Biochemist: What surface does the binder cover on this target, a nucleotidyltransferase domain-containing protein from Beutenbergiaceae?

Structural biologist: A patch of helices, a strand and adjoining loops, mixing aromatic rings and prolines with acidic side chains. Every structure here, and every gain, loss or tie, is computed rather than measured.

Biochemist: The target sequence is: MEGDLLRIGRHRATLAEVEETFVYRAPFVHERKVLWEAFSVYRSLIGRYLPSVRYWINGGFATHKAWAPPDDIDVCVIAPPADYEAAGPVLFDLFTDTGPPRVQPMSGLVDAFPMPGGLKEDGAYWYDLWSQVRGADGNRDYSRSKGFLEVMPDEHQ

The starting design, a helical minibinder, is: MSEEELRRAKEELAEVAREIIRVREEVEDEEERDRRLSQLFVRFMKIAGSYGFSFKEVVEYAAEMLGISDEEARRLLYYYVFYAPRQ

The two are predicted to dock like this:
Amino acid sequence: MEGDLLRIGRHRATLAEVEETFVYRAPFVHERKVLWEAFSVYRSLIGRYLPSVRYWINGGFATHKAWAPPDDIDVCVIAPPADYEAAGPVLFDLFTDTGPPRVQPMSGLVDAFPMPGGLKEDGAYWYDLWSQVRGADGNRDYSRSKGFLEVMPDEHQ
Amino acid sequence: MSEEELRRAKEELAEVAREIIRVREEVEDEEERDRRLSQLFVRFMKIAGSYGFSFKEVVEYAAEMLGISDEEARRLLYYYVFYAPRQ
């Protein structure tokens, strides 16, 4: 961490490392724990449909901002296109609908978008978008850039 | 699925498809048009999901209702459902 932000780039971390850094060692531990638990349930639901899933985590959760707790955990759900097609449209109950009205999974605690792997522009697009920093007013802060998290398989246990 | 339930499902999808056509014809601002189309294609997917349709069936119904090929319907679904909502 550099101050309250990850350094620019893709930061690989296990689930345990993310939890330690962004729940237990971050401001607003209680609120962050609720988000982390919602994400745990979310991953179980996704796993029913997407056997080879990976996650990128971004947003206020992936910061140590101290002026307010994060409202949700922002995730990109990465899986092969064939897996998305086999899962079918029912899977879209588990993704954010931008509306109007905006509806997010897990009673609003998870903000999730699909990312079929193998679309070569998707990685670059999401890398640029998720490197952006937003200030307390919600607008992009062009004077700062930040990283995001790529969740790796847990090698513990 | 009953014959009557299938008819209702197709009518719900057709209503969304008609709005997709209207937005493509009437919304001149590209960013607003893409935003509206993404919302509509996502709604199309969610309706299909509520009735238990496969992805293949969604592509076929979208192609039929929009008057385009299966391949073009698949490309539109990929763009507006998977890619465009994040722009």
């Amino acid at each position: 961490m550099e101050g309250d932000l990850l350094r620019i780039g893709r930061h690989r971390a296990t689930l345990a490392e993310v939890e330690e850094t962004f729940v237990y060692r971050a401001p607003f531990v209680h609120e962050r724990k609720v988000l982390w638990e919602a994400f745990s349930v979310y991953r179980s639901l996704i796993g029913r449909y997407l056997p080879s899933v990976r996650y990128w985590i971004n947003g206020g959760f992936a910061t140590h901002k101290a002026w307010a707790p994060p409202d949700d955990i922002d995730v990109c759900v990465i899986a092969p296109p064939a897996d998305y097609e086999a899962a079918g449209p029912v899977l879209f109950d588990l993704f954010t609908d931008t509306g109007p009205p905006r509806v997010q999974p897990m009673s609003g605690l998870v903000d999730a978008f699909p990312m079929p792997g193998g679309l070569k522009e998707d990685g670059a697009y999401w890398y640029d978008l998720w490197s952006q920093v937003r200030g307390a007013d919600g607008n992009r802060d062009y004077s700062r850039s930040k990283g995001f998290l790529e969740v790796m398989p847990d090698e513990h246990q | 699925m009953s014959e009557e339930e299938l008819r209702r499902a197709k009518e719900e999808l057709a209503e969304v498809a008609r709005e997709i056509i209207r937005v493509r014809e009437e919304v001149e601002d590209e960013e607003e048009r893409d935003r509206r189309l993404s919302q509509l294609f996502v709604r199309f997917m969610k309706i299909a999901g509520s009735y238990g349709f496969s992805f293949k069936e969604v592509v076929e119904y979208a192609a039929e209702m929009l008057g385009i090929s299966d391949e073009e319907a698949r490309r539109l679904l990929y763009y507006y459902v998977f890619y465009a909502p994040r722009q």

Each candidate is compared with the best design so far, the template. What about the binder replacements Q39M+A48S+F55L?

Structural biologist: Q39 hydrogen-bonds to the backbone of target G99, while A48 rests on target P89 and F55 on target E85. The candidate ranks lower. All three keep their neighbors, but methionine loses the hydrogen bond, and binder K46 loses its salt bridge to target D97. Those polar losses may explain it.

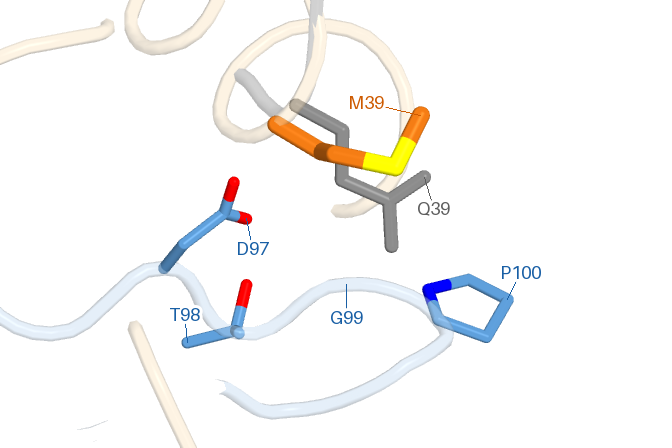
Q39M near target D97, T98, G99 and P100, with the old side chain gray, the new one orange and target residues blue. Only one of the repeated predictions is pictured each time, with dashes for its possible hydrogen bonds; the description keeps to bonds found in a majority of the models.

Biochemist: And K46L, at the lysine that pairs with target D97?

Structural biologist: The calculation disfavors it. Leucine lies against target F92 and D97, but the added nonpolar contact apparently cannot make up for the salt bridge.

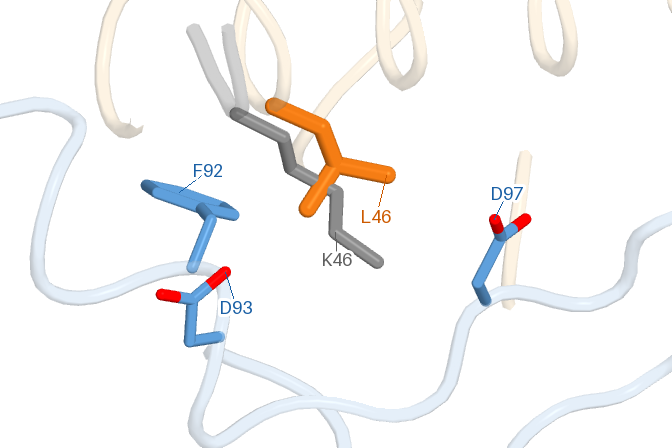
K46L beside target F92, D93 and D97.

Biochemist: What does R43W+F82I do?

Structural biologist: R43 grazes target P100, and F82 nestles among target Y84, F92, P114 and P116. This ranks far lower, with no reliable binding arrangement predicted. Isoleucine probably fills that ring-lined site poorly, though the bulky tryptophan could also be responsible.

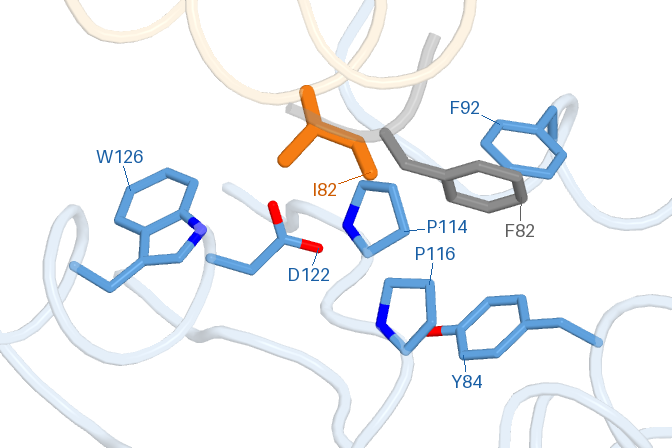
F82I among target Y84, F92, P114 and P116.

Biochemist: Binder Y78 hydrogen-bonds to target E85. How does Y78E fare?

Structural biologist: It ranks lower. Glutamate makes no lasting contact, likely because it lacks tyrosine's reach and donor hydroxyl and brings negative charge toward an acid.

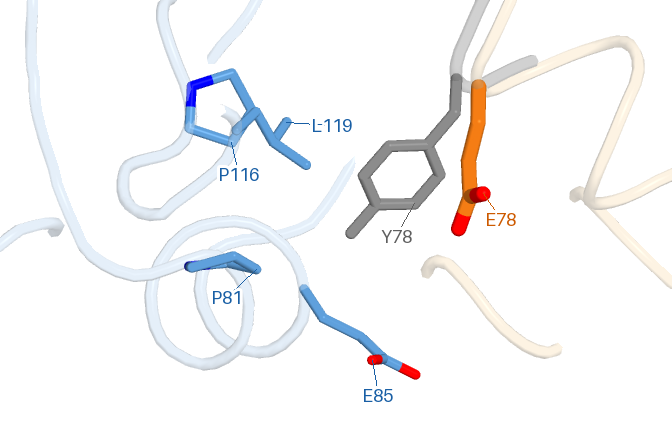
Y78E near target P81, E85, P116 and L119.

Biochemist: What about F53V+R74Y+P85R?

Structural biologist: F53 brushes target P89, R74 forms a salt bridge with target E85, and binder P85 sits on target F113. The trio is strongly disfavored, and its placement becomes uncertain. Losing the salt bridge is one plausible cause among three.

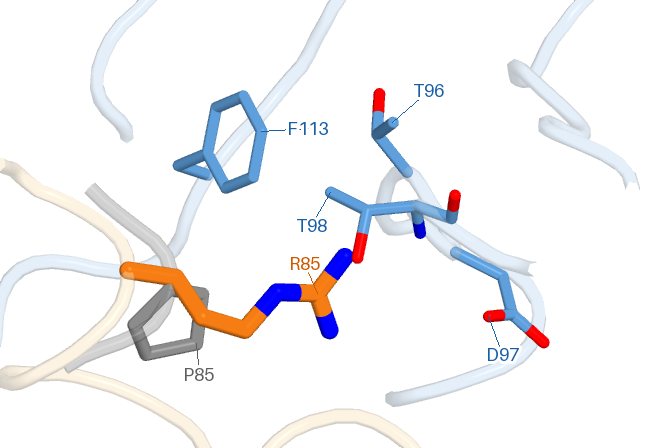
P85R, overlaid on the template's pose, near target T96, D97, T98 and F113.

Biochemist: And R43K+Y78L, changing the light touch on target P100 and the hydrogen bond to target E85?

Structural biologist: That ranks far lower, without a dependable pose. Leucine, like glutamate, cannot donate the hydrogen bond, which suggests the tyrosine matters, although the lysine's share is unknown.

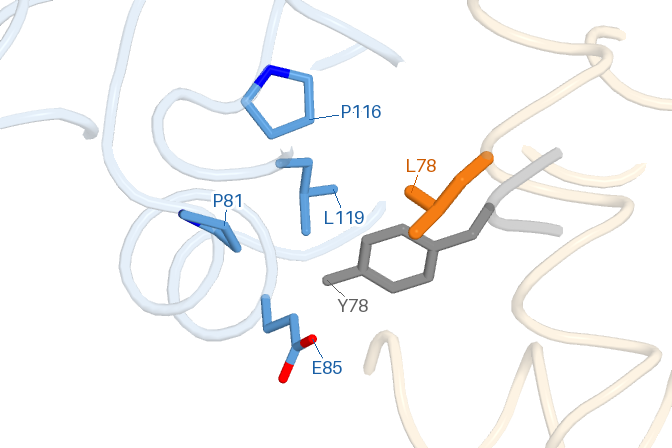
Y78L near target P81, E85, P116 and L119.

Biochemist: V58 packs against target P89. What happens with V58I?

Structural biologist: The calculation strongly disfavors it and cannot place the binder confidently. Isoleucine adds just one carbon, so I infer a tight fit, either against the proline or within the binder.

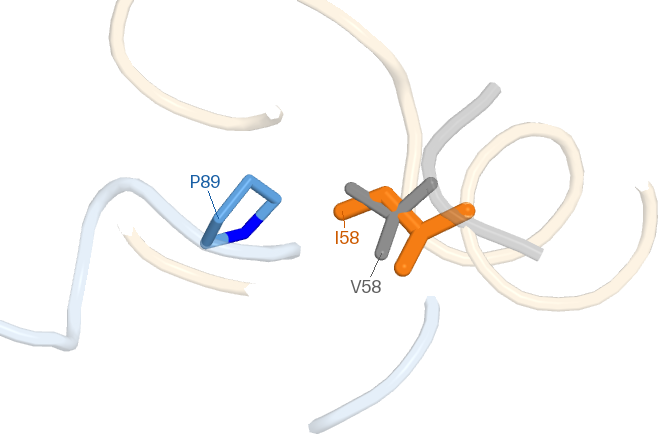
V58I beside target P89.

Biochemist: How about Q87T?

Structural biologist: Q87 lies against target Y125 and hydrogen-bonds to it through its own backbone. The ranking is essentially unchanged. Threonine only skims target L129, while binder Y83 picks up target L119, so the tail seems able to trade contacts.

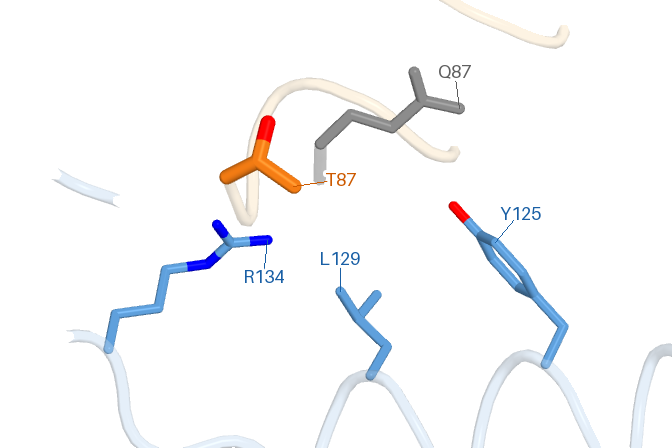
Q87T near target Y125, L129 and R134.

Biochemist: What comes of E31I+V42F?

Structural biologist: E31 has no consistent target contact, and V42 hardly reaches target D97. The pair ranks higher and becomes the template. I31 stays off the interface, while F42 spreads across target F92, F95, T96 and D97. The ring probably fills unused space, though neither replacement is assessed alone.

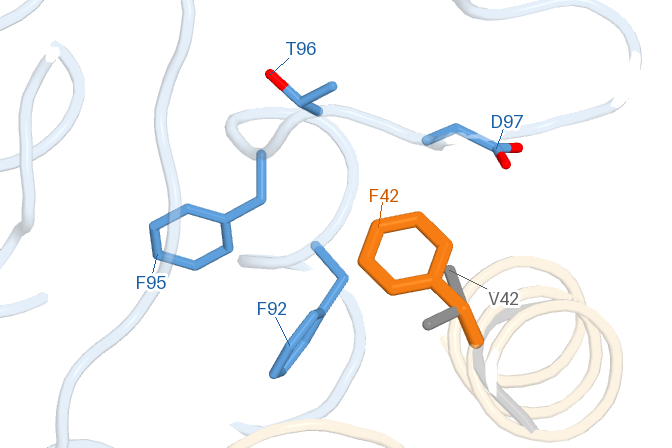
V42F against target F92, F95, T96 and D97.

Biochemist: Then F42L+F55Y, changing that ring and the one on target E85?

Structural biologist: This candidate ranks far lower. Leucine retains only target D97. Y55 still meets target E85, but binder Y78 loses its hydrogen bond there while gaining target P116. Both the reduced aromatic packing and the missing bond could contribute.

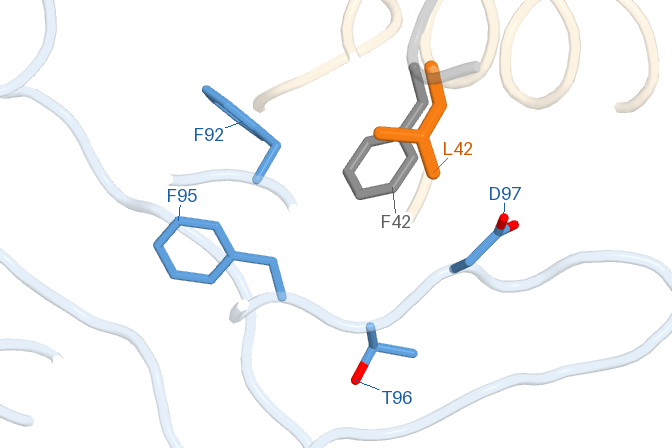
F42L near target F92, F95, T96 and D97.

Biochemist: And Q87D, where the backbone bonds to target Y125?

Structural biologist: It ranks about level with the template. The backbone bond moves to target R102, and binder R86 leaves target W126. Again the tail appears adaptable.

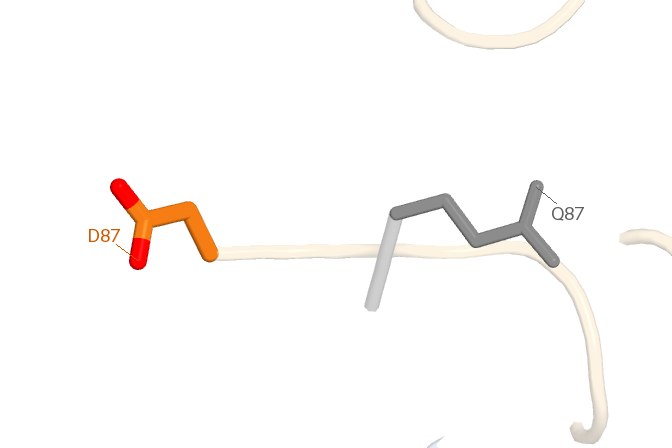
Q87D, with the old binder overlaid on the new pose and no target residue close enough to draw.

Biochemist: What about K46E+G49A?

Structural biologist: In this template K46 leans on target F92, and G49 just grazes target P89 and V90. The combination is heavily disfavored, leaving no trustworthy pose. Glutamate may be repelled by target D93 and D97, and alanine's methyl may crowd the proline.

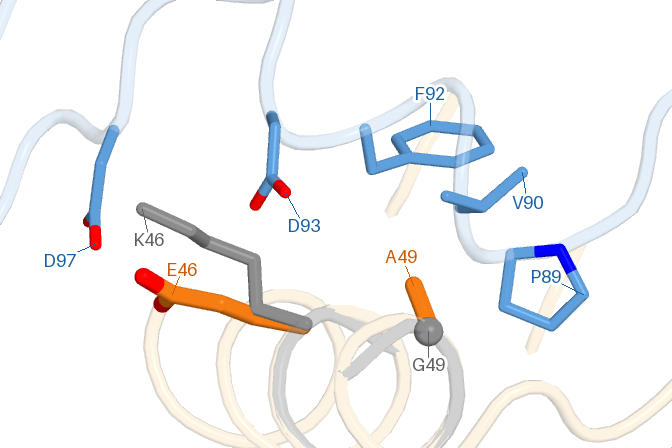
K46E+G49A, overlaid on the template's pose, near target P89, V90, F92, D93 and D97.

Biochemist: How does E25R+F55W+R86L compare?

Structural biologist: E25 makes no stable target contact, and F55 covers target E85. R86 lies on target F113, Y125 and W126, with a backbone bond to Y125. The calculation favors this candidate, making it the template. R25 stays clear, W55 still covers the glutamate, and L86 keeps the packing without the bond. Leucine may suit those aromatic rings, but the contacts don't explain the gain.

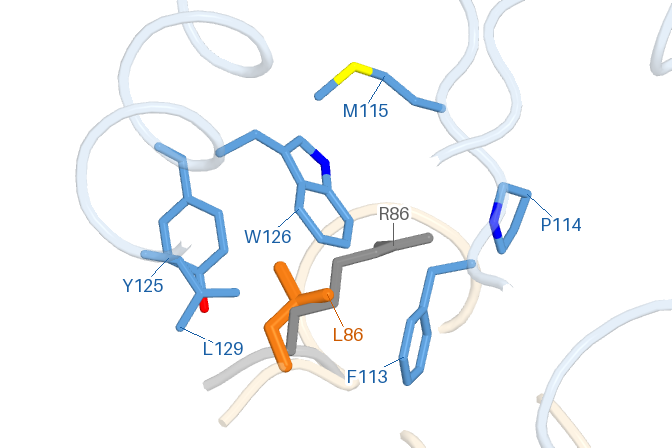
R86L near target F113, Y125 and W126.

Biochemist: And M45Y+A48W+S54V?

Structural biologist: M45 packs on target P89 and F92, A48 also meets that proline, and S54 brushes it. The result ranks far lower, with no convincing pose. Large rings plausibly overcrowd a closely fitted surface, though valine's part cannot be separated.

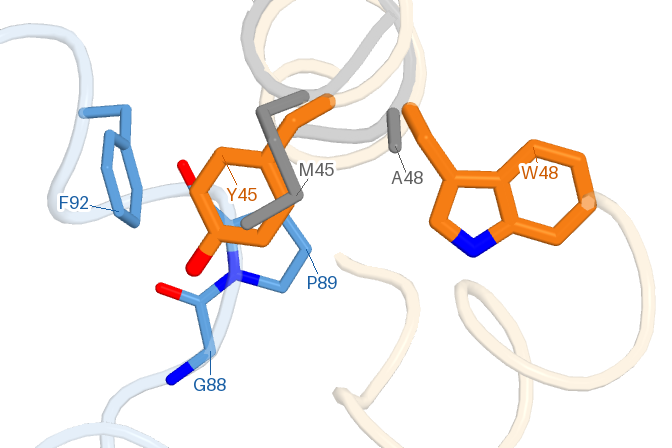
M45Y+A48W, overlaid on the template's pose, near target G88, P89 and F92.

Biochemist: Binder P85 now only skims target T98. What does P85D do?

Structural biologist: It ranks higher and is carried forward. The binder shifts: D85 settles on target Y125, binder Y78 gains packing on target P81 and E85, and binder L86 leaves target W126. Removing proline's backbone constraint may permit better seating, or the aspartate itself may help.

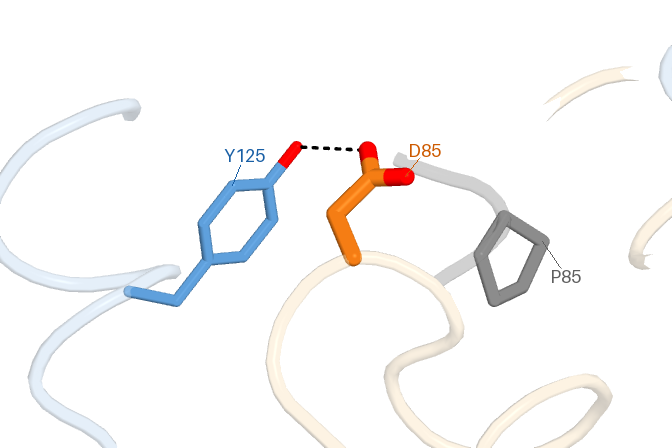
P85D beside target Y125, with the old binder overlaid on the new pose.

Biochemist: What about F53L+L86W?

Structural biologist: F53 grazes target P89, and L86 now lacks a regular partner. The ranking hardly moves. Despite a shift in pose, L53 only brushes the proline and W86 only brushes target Y125, so both probably remain peripheral.

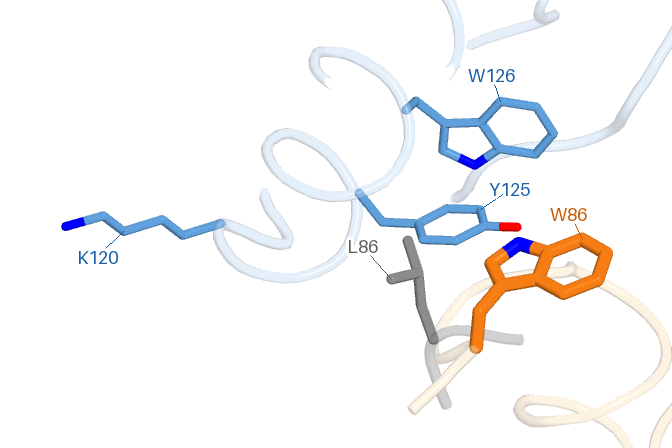
L86W near target K120, Y125 and W126.

Biochemist: And L86R, restoring arginine at that unengaged leucine?

Structural biologist: The calculation disfavors it. Arginine scarcely reaches target F113, and the pose moves. Binder Y83 gains target Y125, but binder Y78 loses its packing on target P81 and E85, so the cost may be indirect.

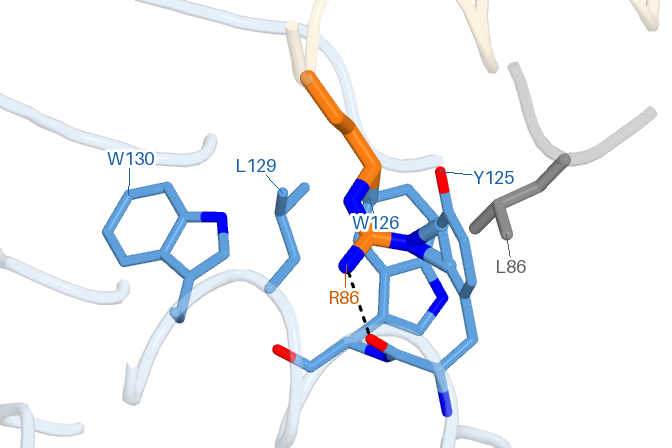
L86R near target Y125, W126, L129 and W130, with the old binder overlaid on the new pose.

Biochemist: How does F53S+D85S fare, given F53's slight contact with target P89 and D85's packing on target Y125?

Structural biologist: It ranks lower. S53 still grazes the proline. In a shifted pose, S85 hydrogen-bonds to the backbone of target P114, and binder A84 meets target F113. These contacts may not replace the old one, or serine at 53 may weaken the binder's own packing.

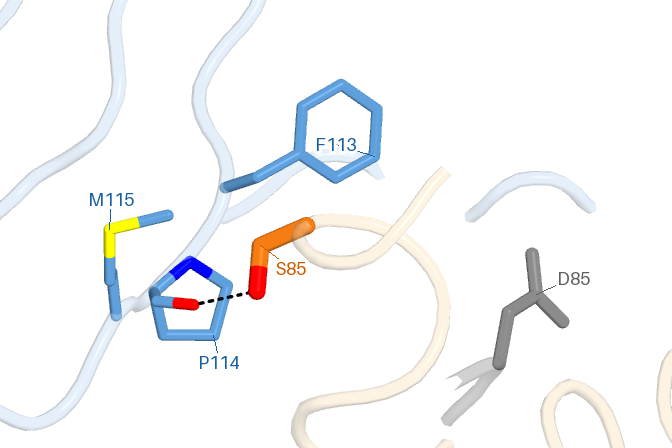
D85S near target F113, P114 and M115, with the old binder overlaid on the new pose.

Biochemist: Which design is best overall?

Structural biologist: The one carrying E25R+E31I+V42F+F55W+P85D+R86L. It ranks far higher than the start and has a confidently predicted interface.

Its sequence is: MSEEELRRAKEELAEVAREIIRVRREVEDEIERDRRLSQLFFRFMKIAGSYGFSWKEVVEYAAEMLGISDEEARRLLYYYVFYADLQ

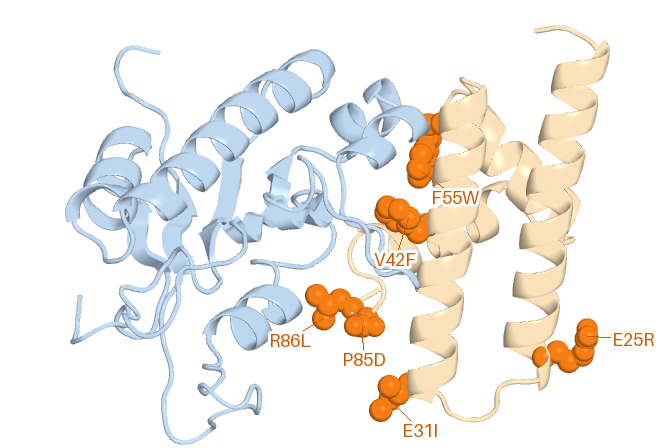
The final complex, with the target pale blue, the binder pale orange and side chains that differ from the start as orange spheres.

Biochemist: So what does this target want from a binder?

Structural biologist: The predictions favor a nonpolar center around target F92, built from binder F42, M45, V81 and F82, with aromatic rings at 42 and 82. Target P89 seems to need a close fit from binder M45 and the small A48 and V58.

Around that center, they favor partners for the target's acids. Binder K46 ends up paired with target D93, while target E85 takes a salt bridge from binder R74, a hydrogen bond from Y78 and packing from W55. Binder Q39 bonds to the target's G99 backbone. In the binder's tail, aspartate is favored over proline at 85, and leucine over arginine at 86, while 87 tolerates change.

The calculations argue against extra bulk near target P89, acids facing the target's acids, and losing those polar partners or shrinking the central rings. Much of that evidence comes from combined replacements, with the clearest individual warnings being K46L, Y78E, L86R and especially V58I.